Engineer: Which surface does the binder cover? The target is a toxin from Gammaproteobacteria, possibly a single domain of it, and the binder is a nanobody.

Target sequence: MASYKLSALAEEDLRHISARTIADWGMHQAEKYVVLLHEAMLRIAATPNMGKNRPELFKNAKSFPVQKHIVYYWPVDDGIEVARILHQRMDVDAVFE

Starting design: QVQLQESGGGSVQAGGSLTLSCAASGYTYSLIRMGWFRQAPGKENEGVAAILLLADIKTYADSVKGRFTISRDNAKDTVYLRMNSLKPEDTAIYYCASTPNPDARLGNYDYWGQGTQVTVSS

Modelled complex:
């Protein structure tokens, strides 16, 4: 079954997302949102080409929106590697260069 | 097919500490939560601590808050339960468990280890 791997920065992104969600909506909502992101990343890993091509960001980059965030990733043999999970309003040009 | 192996159980005096380990093997990528449950003689199985693996979101039973800490090794499919300030009422068989079910915080889990005995004497 296809899988995903988080970069160190993507792991940190998830910690920030969960901390923000706990502060704004409580632990229950943070757990639900993290699970939703997990399930979305599994779906992307199963069909990596479903994301939008983003070659301007990094080599082989793709993006896919999930709720208020965008998953940035690239395909690998058995799924994807997740580069970042960033808020939809974030300026991605500043993040990737 | 997930397999769980506990270690670290044993006997300790009240006020002492133990750290339990649980190593997961097999197809673990779909697992969302890992946790520790315990069963004392004559009592029902109760959830002790659980962790949402992706974001290290931790849940504890009220009886162990401030004394027990769940953690995981990101490079390995291993979770730990550090138990400090142990009391005789913490005596139980401790089970590691895991699940792909997002709603199973301290509830029913799908995969279970064999259990490890923790005994706390006065």
């Amino acid at each position: 079954m296809a899988s995903y791997k988080l970069s160190a920065l993507a792991e940190e992104d998830l910690r920030h997302i969960s901390a923000r969600t706990i502060a704004d909506w409580g632990m229950h909502q943070a757990e639900k949102y993290v699970v939703l992101l997990h399930e979305a990343m599994l779906r992307i890993a199963a069909t990596p080409n479903m994301g939008k091509n983003r070659p301007e960001l990094f080599k082989n980059a793709k993006s896919f929106p999930v709720q208020k965030h965008i998953v940035y990733y690239w395909p690998v043999d058995d799924g994807i590697e997740v580069a970042r999970i960033l808020h939809q309003r974030m300026d991605v040009d500043a993040v990737f260069e | 097919q997930v397999q769980l192996q506990e270690s670290g159980g044993g006997s300790v005096q009240a006020g002492g500490s133990l750290t339990l380990s649980c190593a997961a093997s097999g197809y673990t990528y779909s697992l969302i939560r890992m946790g520790w449950f315990r069963q004392a003689p004559g009592k029902e199985n109760e959830g002790v601590a659980a962790i949402l693996l992706l974001a290290d979101i931790k849940t504890y039973a009220d009886s162990v808050k401030g004394r027990f800490t769940i953690s995981r090794d990101n490079a390995k499919d291993t979770v730990y339960l550090r138990m400090n300030s142990l009391k005789p009422e913490d005596t139980a068989i401790y089970y590691c468990a895991s699940t792909p079910n997002p709603d199973a915080r301290l509830g029913n889990y799908d995969y279970w280890g064999q259990g490890t005995q923790v005994t706390v004497s006065s």

Analyst: The site is mainly helical, with a short stretch of strand, and mixes hydrophobic and charged side chains. All structures and outcomes here are model predictions, so experiments might disagree. Numbering runs sequentially along each chain, with no antibody scheme.

Engineer: Is p.Tyr29Lys, in CDR1, predicted to improve on the starting design?

Analyst: No, they are roughly equal. Neither settles into a reliable pose, so there are no contacts to interpret for the aromatic ring or the positive charge. The starting design stays.

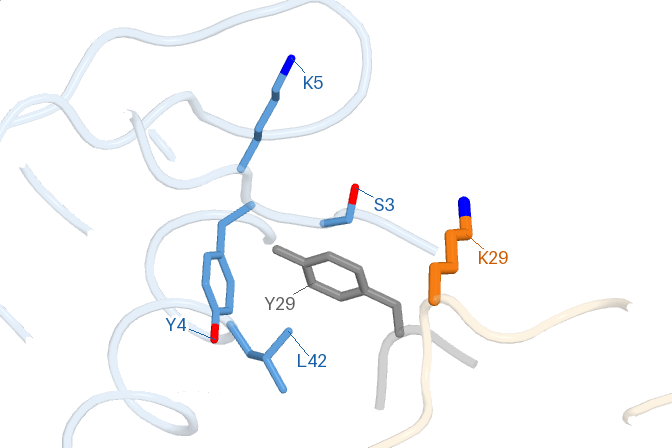
The binder's p.Tyr29Lys near target Ser3, Tyr4, Lys5 and Leu42, with the old side chain gray, the new one orange and target residues blue. Each close-up shows one of several predicted models, with close polar atoms joined by dashes; some don't hold up in repeat predictions, and the text doesn't count them.

Engineer: Is p.Leu54Pro, in CDR2, bad news for predicted binding?

Analyst: No, it is very good news. A well-defined pose appears, with Pro54 resting against the target's Leu6, Glu11 and Leu14. Proline restricts the backbone, so it may hold the loop in a shape that suits this surface. This becomes the best design so far.

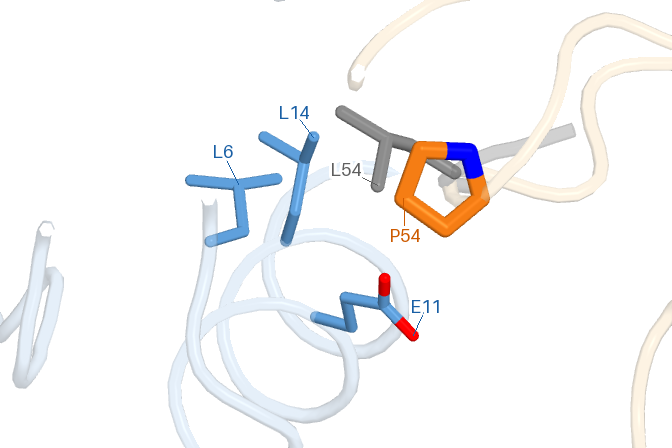
The p.Leu54Pro change by target Leu6, Glu11 and Leu14, with the old binder laid onto the new pose.

Engineer: Is modelled binding enhanced by p.Pro54Arg + p.Ala55Lys + p.Ile57Ser?

Analyst: No, it is greatly diminished, and the pose becomes uncertain. Besides the proline's contacts, CDR2 had Ala55 touching target Val34 and hydrogen bonding through its backbone to Ser18, while Ile57 lay against target Ser18, Met27, Ala30, Glu31 and Val34. Charged and polar replacements probably suit this largely nonpolar patch poorly, though their effects cannot be separated.

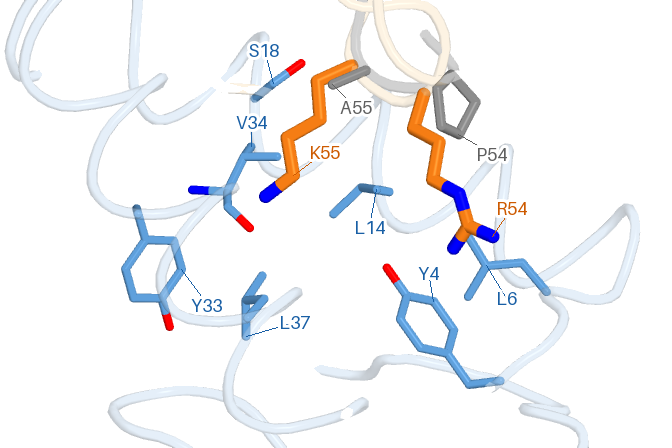
The p.Pro54Arg and p.Ala55Lys changes, superposed near target Leu6, Leu14, Ser18 and Val34.

Engineer: Does p.Tyr29Leu + p.Asp103Arg come out ahead in the predictions?

Analyst: No, about level, so neither change is kept. Position 29 has no stable contact either way. In CDR3, Asp103 had none, whereas Arg103 lies against target Val35 and forms a salt bridge with Glu39, and the binder's Pro102 gains target His38. Losses may offset this: the binder's Ser30 drops its hydrogen bond to the backbone of target Tyr4, and its Leu31 leaves target Val34.

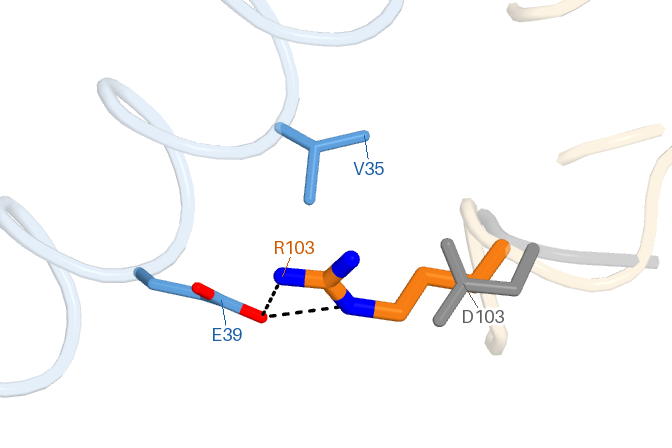
The p.Asp103Arg change beside target Val35 and Glu39.

Engineer: Is p.Ser30Arg + p.Leu52Ile expected to hurt binding?

Analyst: Yes, badly, and no dependable pose remains. The binder's Ser30 sat against target Tyr4 and Leu6, hydrogen bonding to their backbones, while its Leu52 only grazed target Val34. Arginine may be too bulky for that close approach, or isoleucine's branching may disturb CDR2.

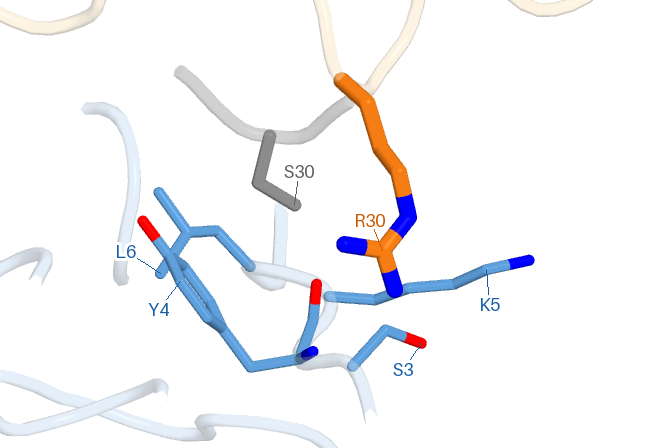
The p.Ser30Arg change, superposed near target Ser3, Tyr4, Lys5 and Leu6.

Engineer: Does p.Ile32Ala + p.Ala55Gly + p.Asp103Arg strengthen predicted binding?

Analyst: Yes, and all three carry forward in the best design so far. Ala32 brushes target His38, where isoleucine had no lasting contact. Gly55 gives up target Val34 but keeps the backbone bond to Ser18, and Arg103 again reaches target Val35 and Glu39. The binder's Leu52 now rests on target Val34, and both Pro54 and Pro102 meet His38, although its Ser30 loses target Tyr4 and its Leu31 loses Val34. Smaller side chains may let the loops settle closer, but no single change can take the credit.

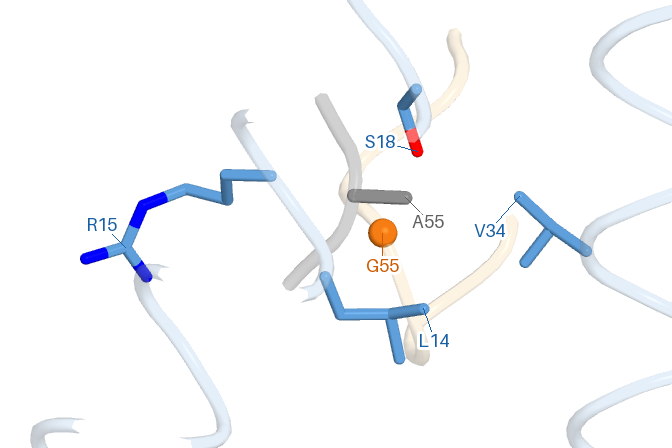
The p.Ala55Gly change among target Leu14, Arg15, Ser18 and Val34.

Engineer: Is p.Arg105Phe, in CDR3, a predicted improvement?

Analyst: No, a step backward. Arg105 both lies against target Glu31 and forms a salt bridge with it. Phenylalanine keeps the contact without the charge pairing, and a nonpolar ring is probably a poor neighbor for a carboxylate.

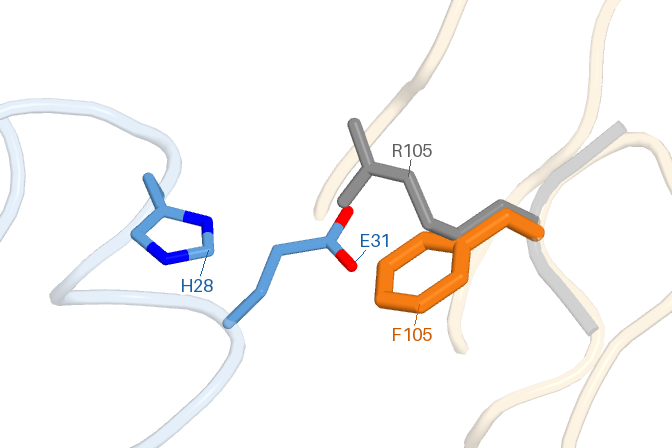
The p.Arg105Phe change beside target His28 and Glu31.

Engineer: Is p.Tyr29Leu + p.Arg105Gly bad news in the predictions?

Analyst: Neither good nor bad, and it is not adopted. Gly105 lets go of target Glu31, while Leu29 lightly touches target Ser3 and Tyr4, which tyrosine did not. The salt bridge therefore looks dispensable here. Perhaps leucine compensates, or an empty space beside the glutamate costs less than a ring does.

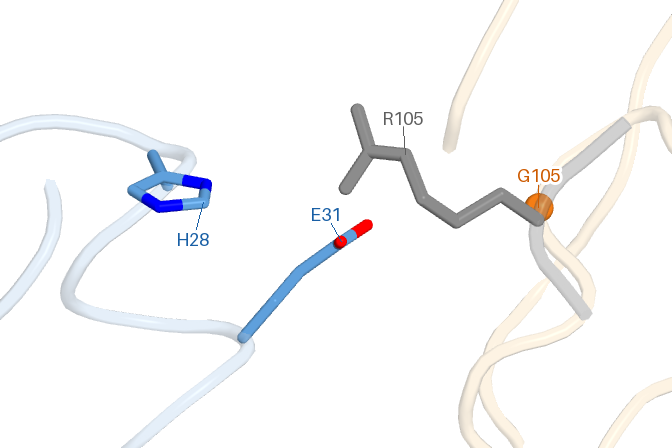
The p.Arg105Gly change near target His28 and Glu31.

Engineer: Is computed binding enhanced by p.Pro54His + p.Ile57Asn + p.Pro102Val?

Analyst: No, it falls sharply, and the binder has no clear placement. Pro54 had met target His38, Pro102 had met Val35 and His38, and Ile57 had covered target Ser18, Ala30, Glu31 and Val34. Removing two backbone restraints while making a hydrophobic contact polar could undermine both loops.

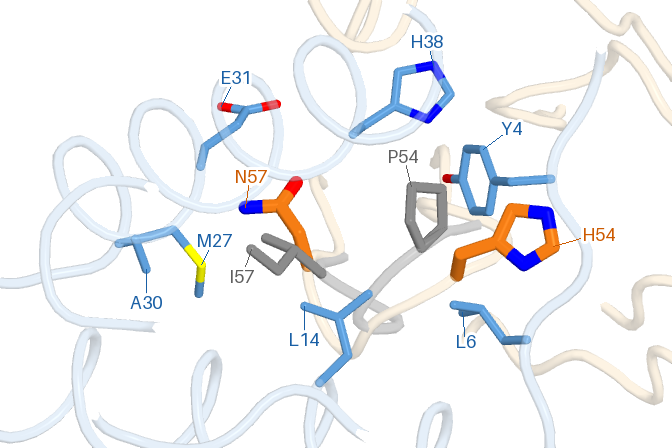
The p.Pro54His and p.Ile57Asn changes, superposed near target Leu14, Ala30, Glu31 and His38.

Engineer: Do the predictions put p.Asp56Gln + p.Ile57Pro above the best design so far?

Analyst: No, far below, without a trustworthy pose. The binder's Asp56 lay against target Arg15, and glutamine removes the complementary charge. Proline at 57 lacks isoleucine's reach across the helices and may bend the loop unfavorably. Either could be responsible.

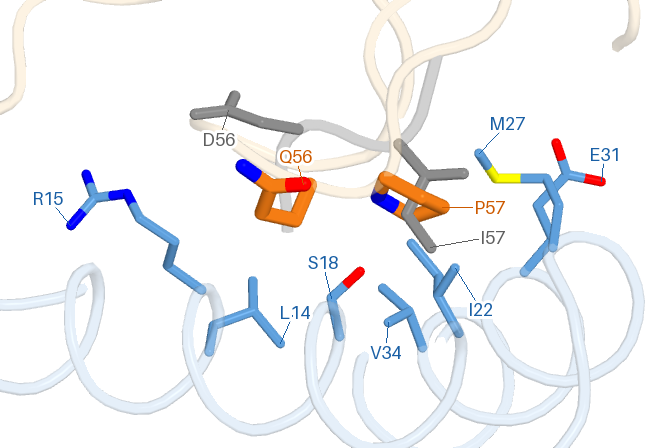
The p.Asp56Gln and p.Ile57Pro changes near target Arg15, Ser18, Glu31 and Val34.

Engineer: Does p.Pro54Gly alone harm modelled binding?

Analyst: Yes, severely, and the pose is no longer defined. Glycine removes the ring that rested on target His38 and frees the backbone. Since leucine also gave no reliable pose here, proline's shape and rigidity probably matter more than hydrophobicity alone.

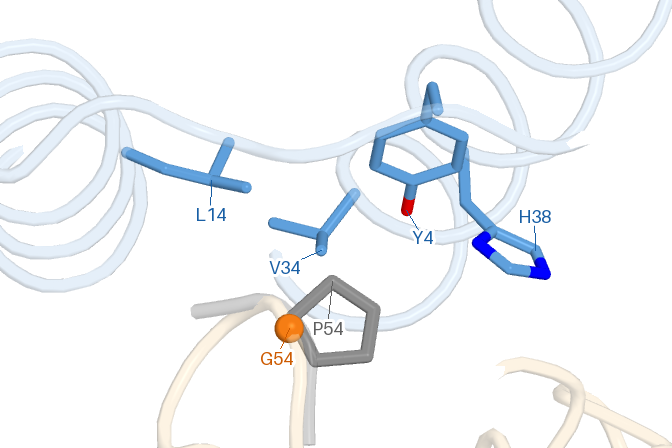
The p.Pro54Gly change, superposed near target Tyr4, Leu14, Val34 and His38.

Engineer: Does p.Gly55Arg + p.Pro102Leu raise predicted affinity?

Analyst: No, it lowers it greatly, leaving the placement uncertain. Gly55 had its backbone bonded to target Ser18, and Pro102 fitted against target Val35 and His38. Arginine may crowd that approach, and leucine cannot restrain CDR3 as proline does, but neither change is tested alone.

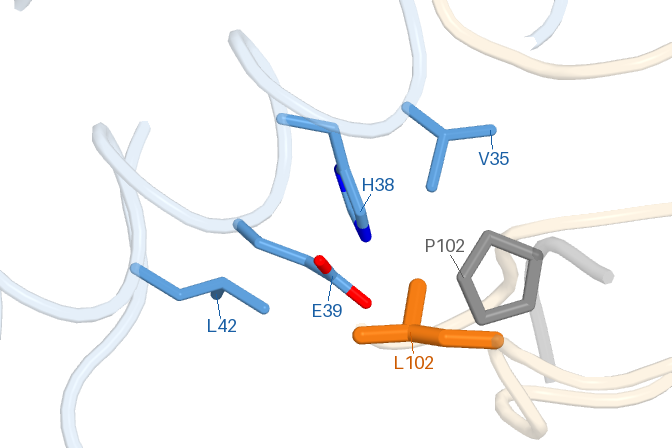
The p.Pro102Leu change, superposed near target Val35, His38, Glu39 and Leu42.

Engineer: Is p.Gly55Phe + p.Ile57Leu expected to be an improvement?

Analyst: No, a large step backward, despite new contacts. Phe55 keeps the backbone bond to target Ser18 and adds Leu14 and Val34. Leu57 retains isoleucine's partners and adds target Ile22, while the binder's Ser30 and Leu31 gain target Tyr4 and His38, respectively. However, Leu52 loses target Val34 and Pro54 loses His38. The added bulk may displace CDR2 from a better fit.

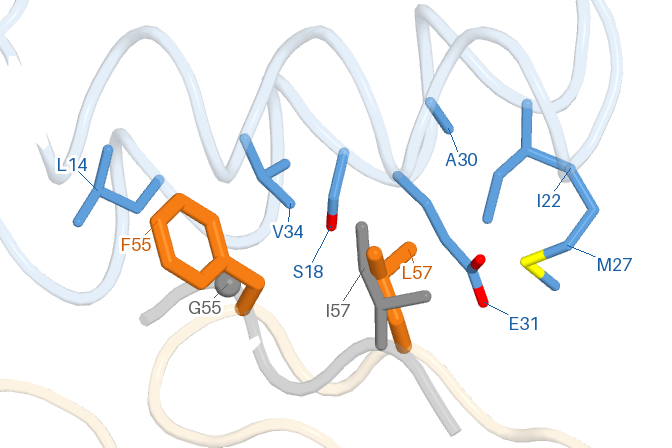
The p.Gly55Phe and p.Ile57Leu changes among target Leu14, Ser18, Ile22 and Val34.

Engineer: Is p.Asp56Trp + p.Arg105His bad news for computed binding?

Analyst: Yes, very bad. Trp56 still touches target Arg15 but offers no negative charge. His105 makes a hydrogen bond to target Glu31 in place of the salt bridge, and the binder's Arg103 slips off target Val35. Both changes weaken charge pairing, a plausible cause, though glycine's tolerance at 105 suggests that losing that bridge is not the whole explanation.

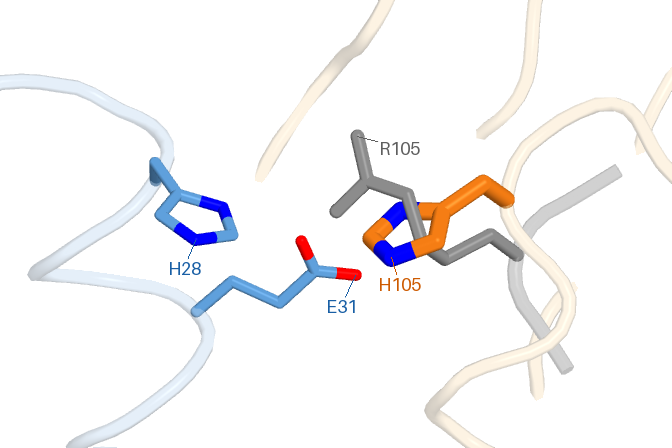
The p.Arg105His change beside target His28 and Glu31.

Engineer: Is predicted binding enhanced by p.Tyr27Gln + p.Tyr29Leu?

Analyst: Yes, enhanced, and both CDR1 changes enter the best design so far. Position 27 has no persistent target contact before or after, and Leu29 just brushes target Ser3 and Tyr4, where tyrosine made no stable contact. So little contact hardly explains the gain, and either change may contribute.

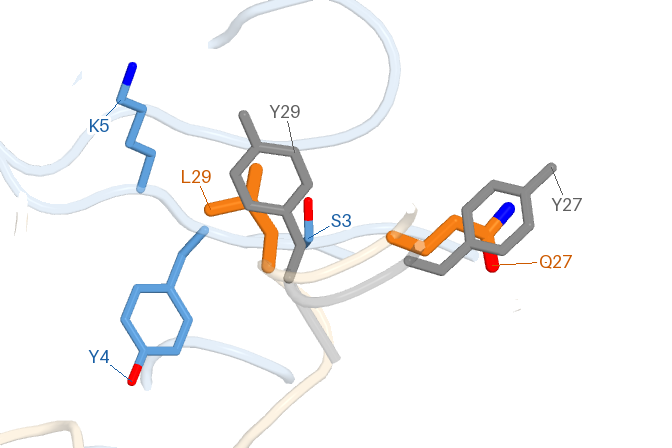
The p.Tyr27Gln and p.Tyr29Leu changes near target Ser3, Tyr4 and Lys5.

Engineer: Does p.Leu29Gln improve on that in the predictions?

Analyst: No, it is a step backward. Gln29 still grazes target Ser3 but loses Tyr4, and the binder's Ile57 loses target Glu31. This isolates a preference for leucine over glutamine, perhaps because a nonpolar side chain better suits the edge of the target's strand.

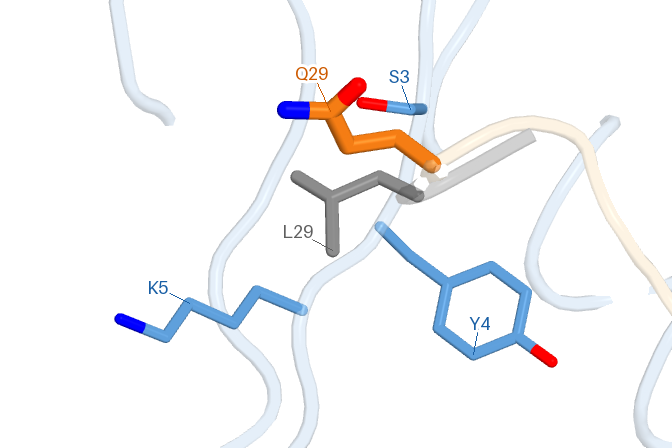
The p.Leu29Gln change near target Ser3, Tyr4 and Lys5.

Engineer: Which design is best overall?

Analyst: The one carrying p.Tyr27Gln + p.Tyr29Leu + p.Ile32Ala + p.Leu54Pro + p.Ala55Gly + p.Asp103Arg. It is predicted to bind far better than the start, with a confidently modelled interface.

Final design: QVQLQESGGGSVQAGGSLTLSCAASGQTLSLARMGWFRQAPGKENEGVAAILLPGDIKTYADSVKGRFTISRDNAKDTVYLRMNSLKPEDTAIYYCASTPNPRARLGNYDYWGQGTQVTVSS

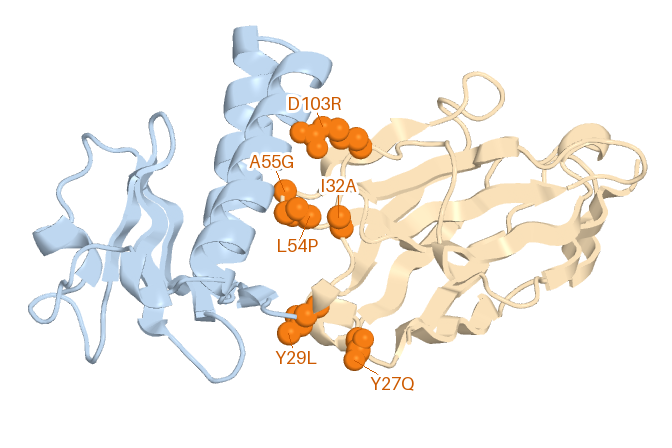
The whole final complex, with the target pale blue, the binder pale orange and side chains that differ from the start as orange spheres.

Engineer: What does this target want from a binder?

Analyst: The predictions favor a compact nonpolar center over target Val34, Val35 and His38, supplied by the binder's Leu52, Pro54, Ile57 and Pro102. Proline at 54 has the clearest support, from single changes. Position 55 appears best kept small, with its backbone bonded to target Ser18, and leucine beats glutamine at 29.

Around that center they favor complementary charges: binder Asp56 with target Arg15, Arg103 with target Glu39, and Arg33 and Arg105 with target Glu31. The binder's framework Arg72 also pairs with target Glu11, although neither it nor Arg33 is varied here.

They disfavor replacing either proline, adding bulk at 55, exchanging Asp56 or Ile57, and putting a ring at 105. Most of those warnings come from combined changes, so they are less certain than the predicted penalties for glycine at 54 and phenylalanine at 105.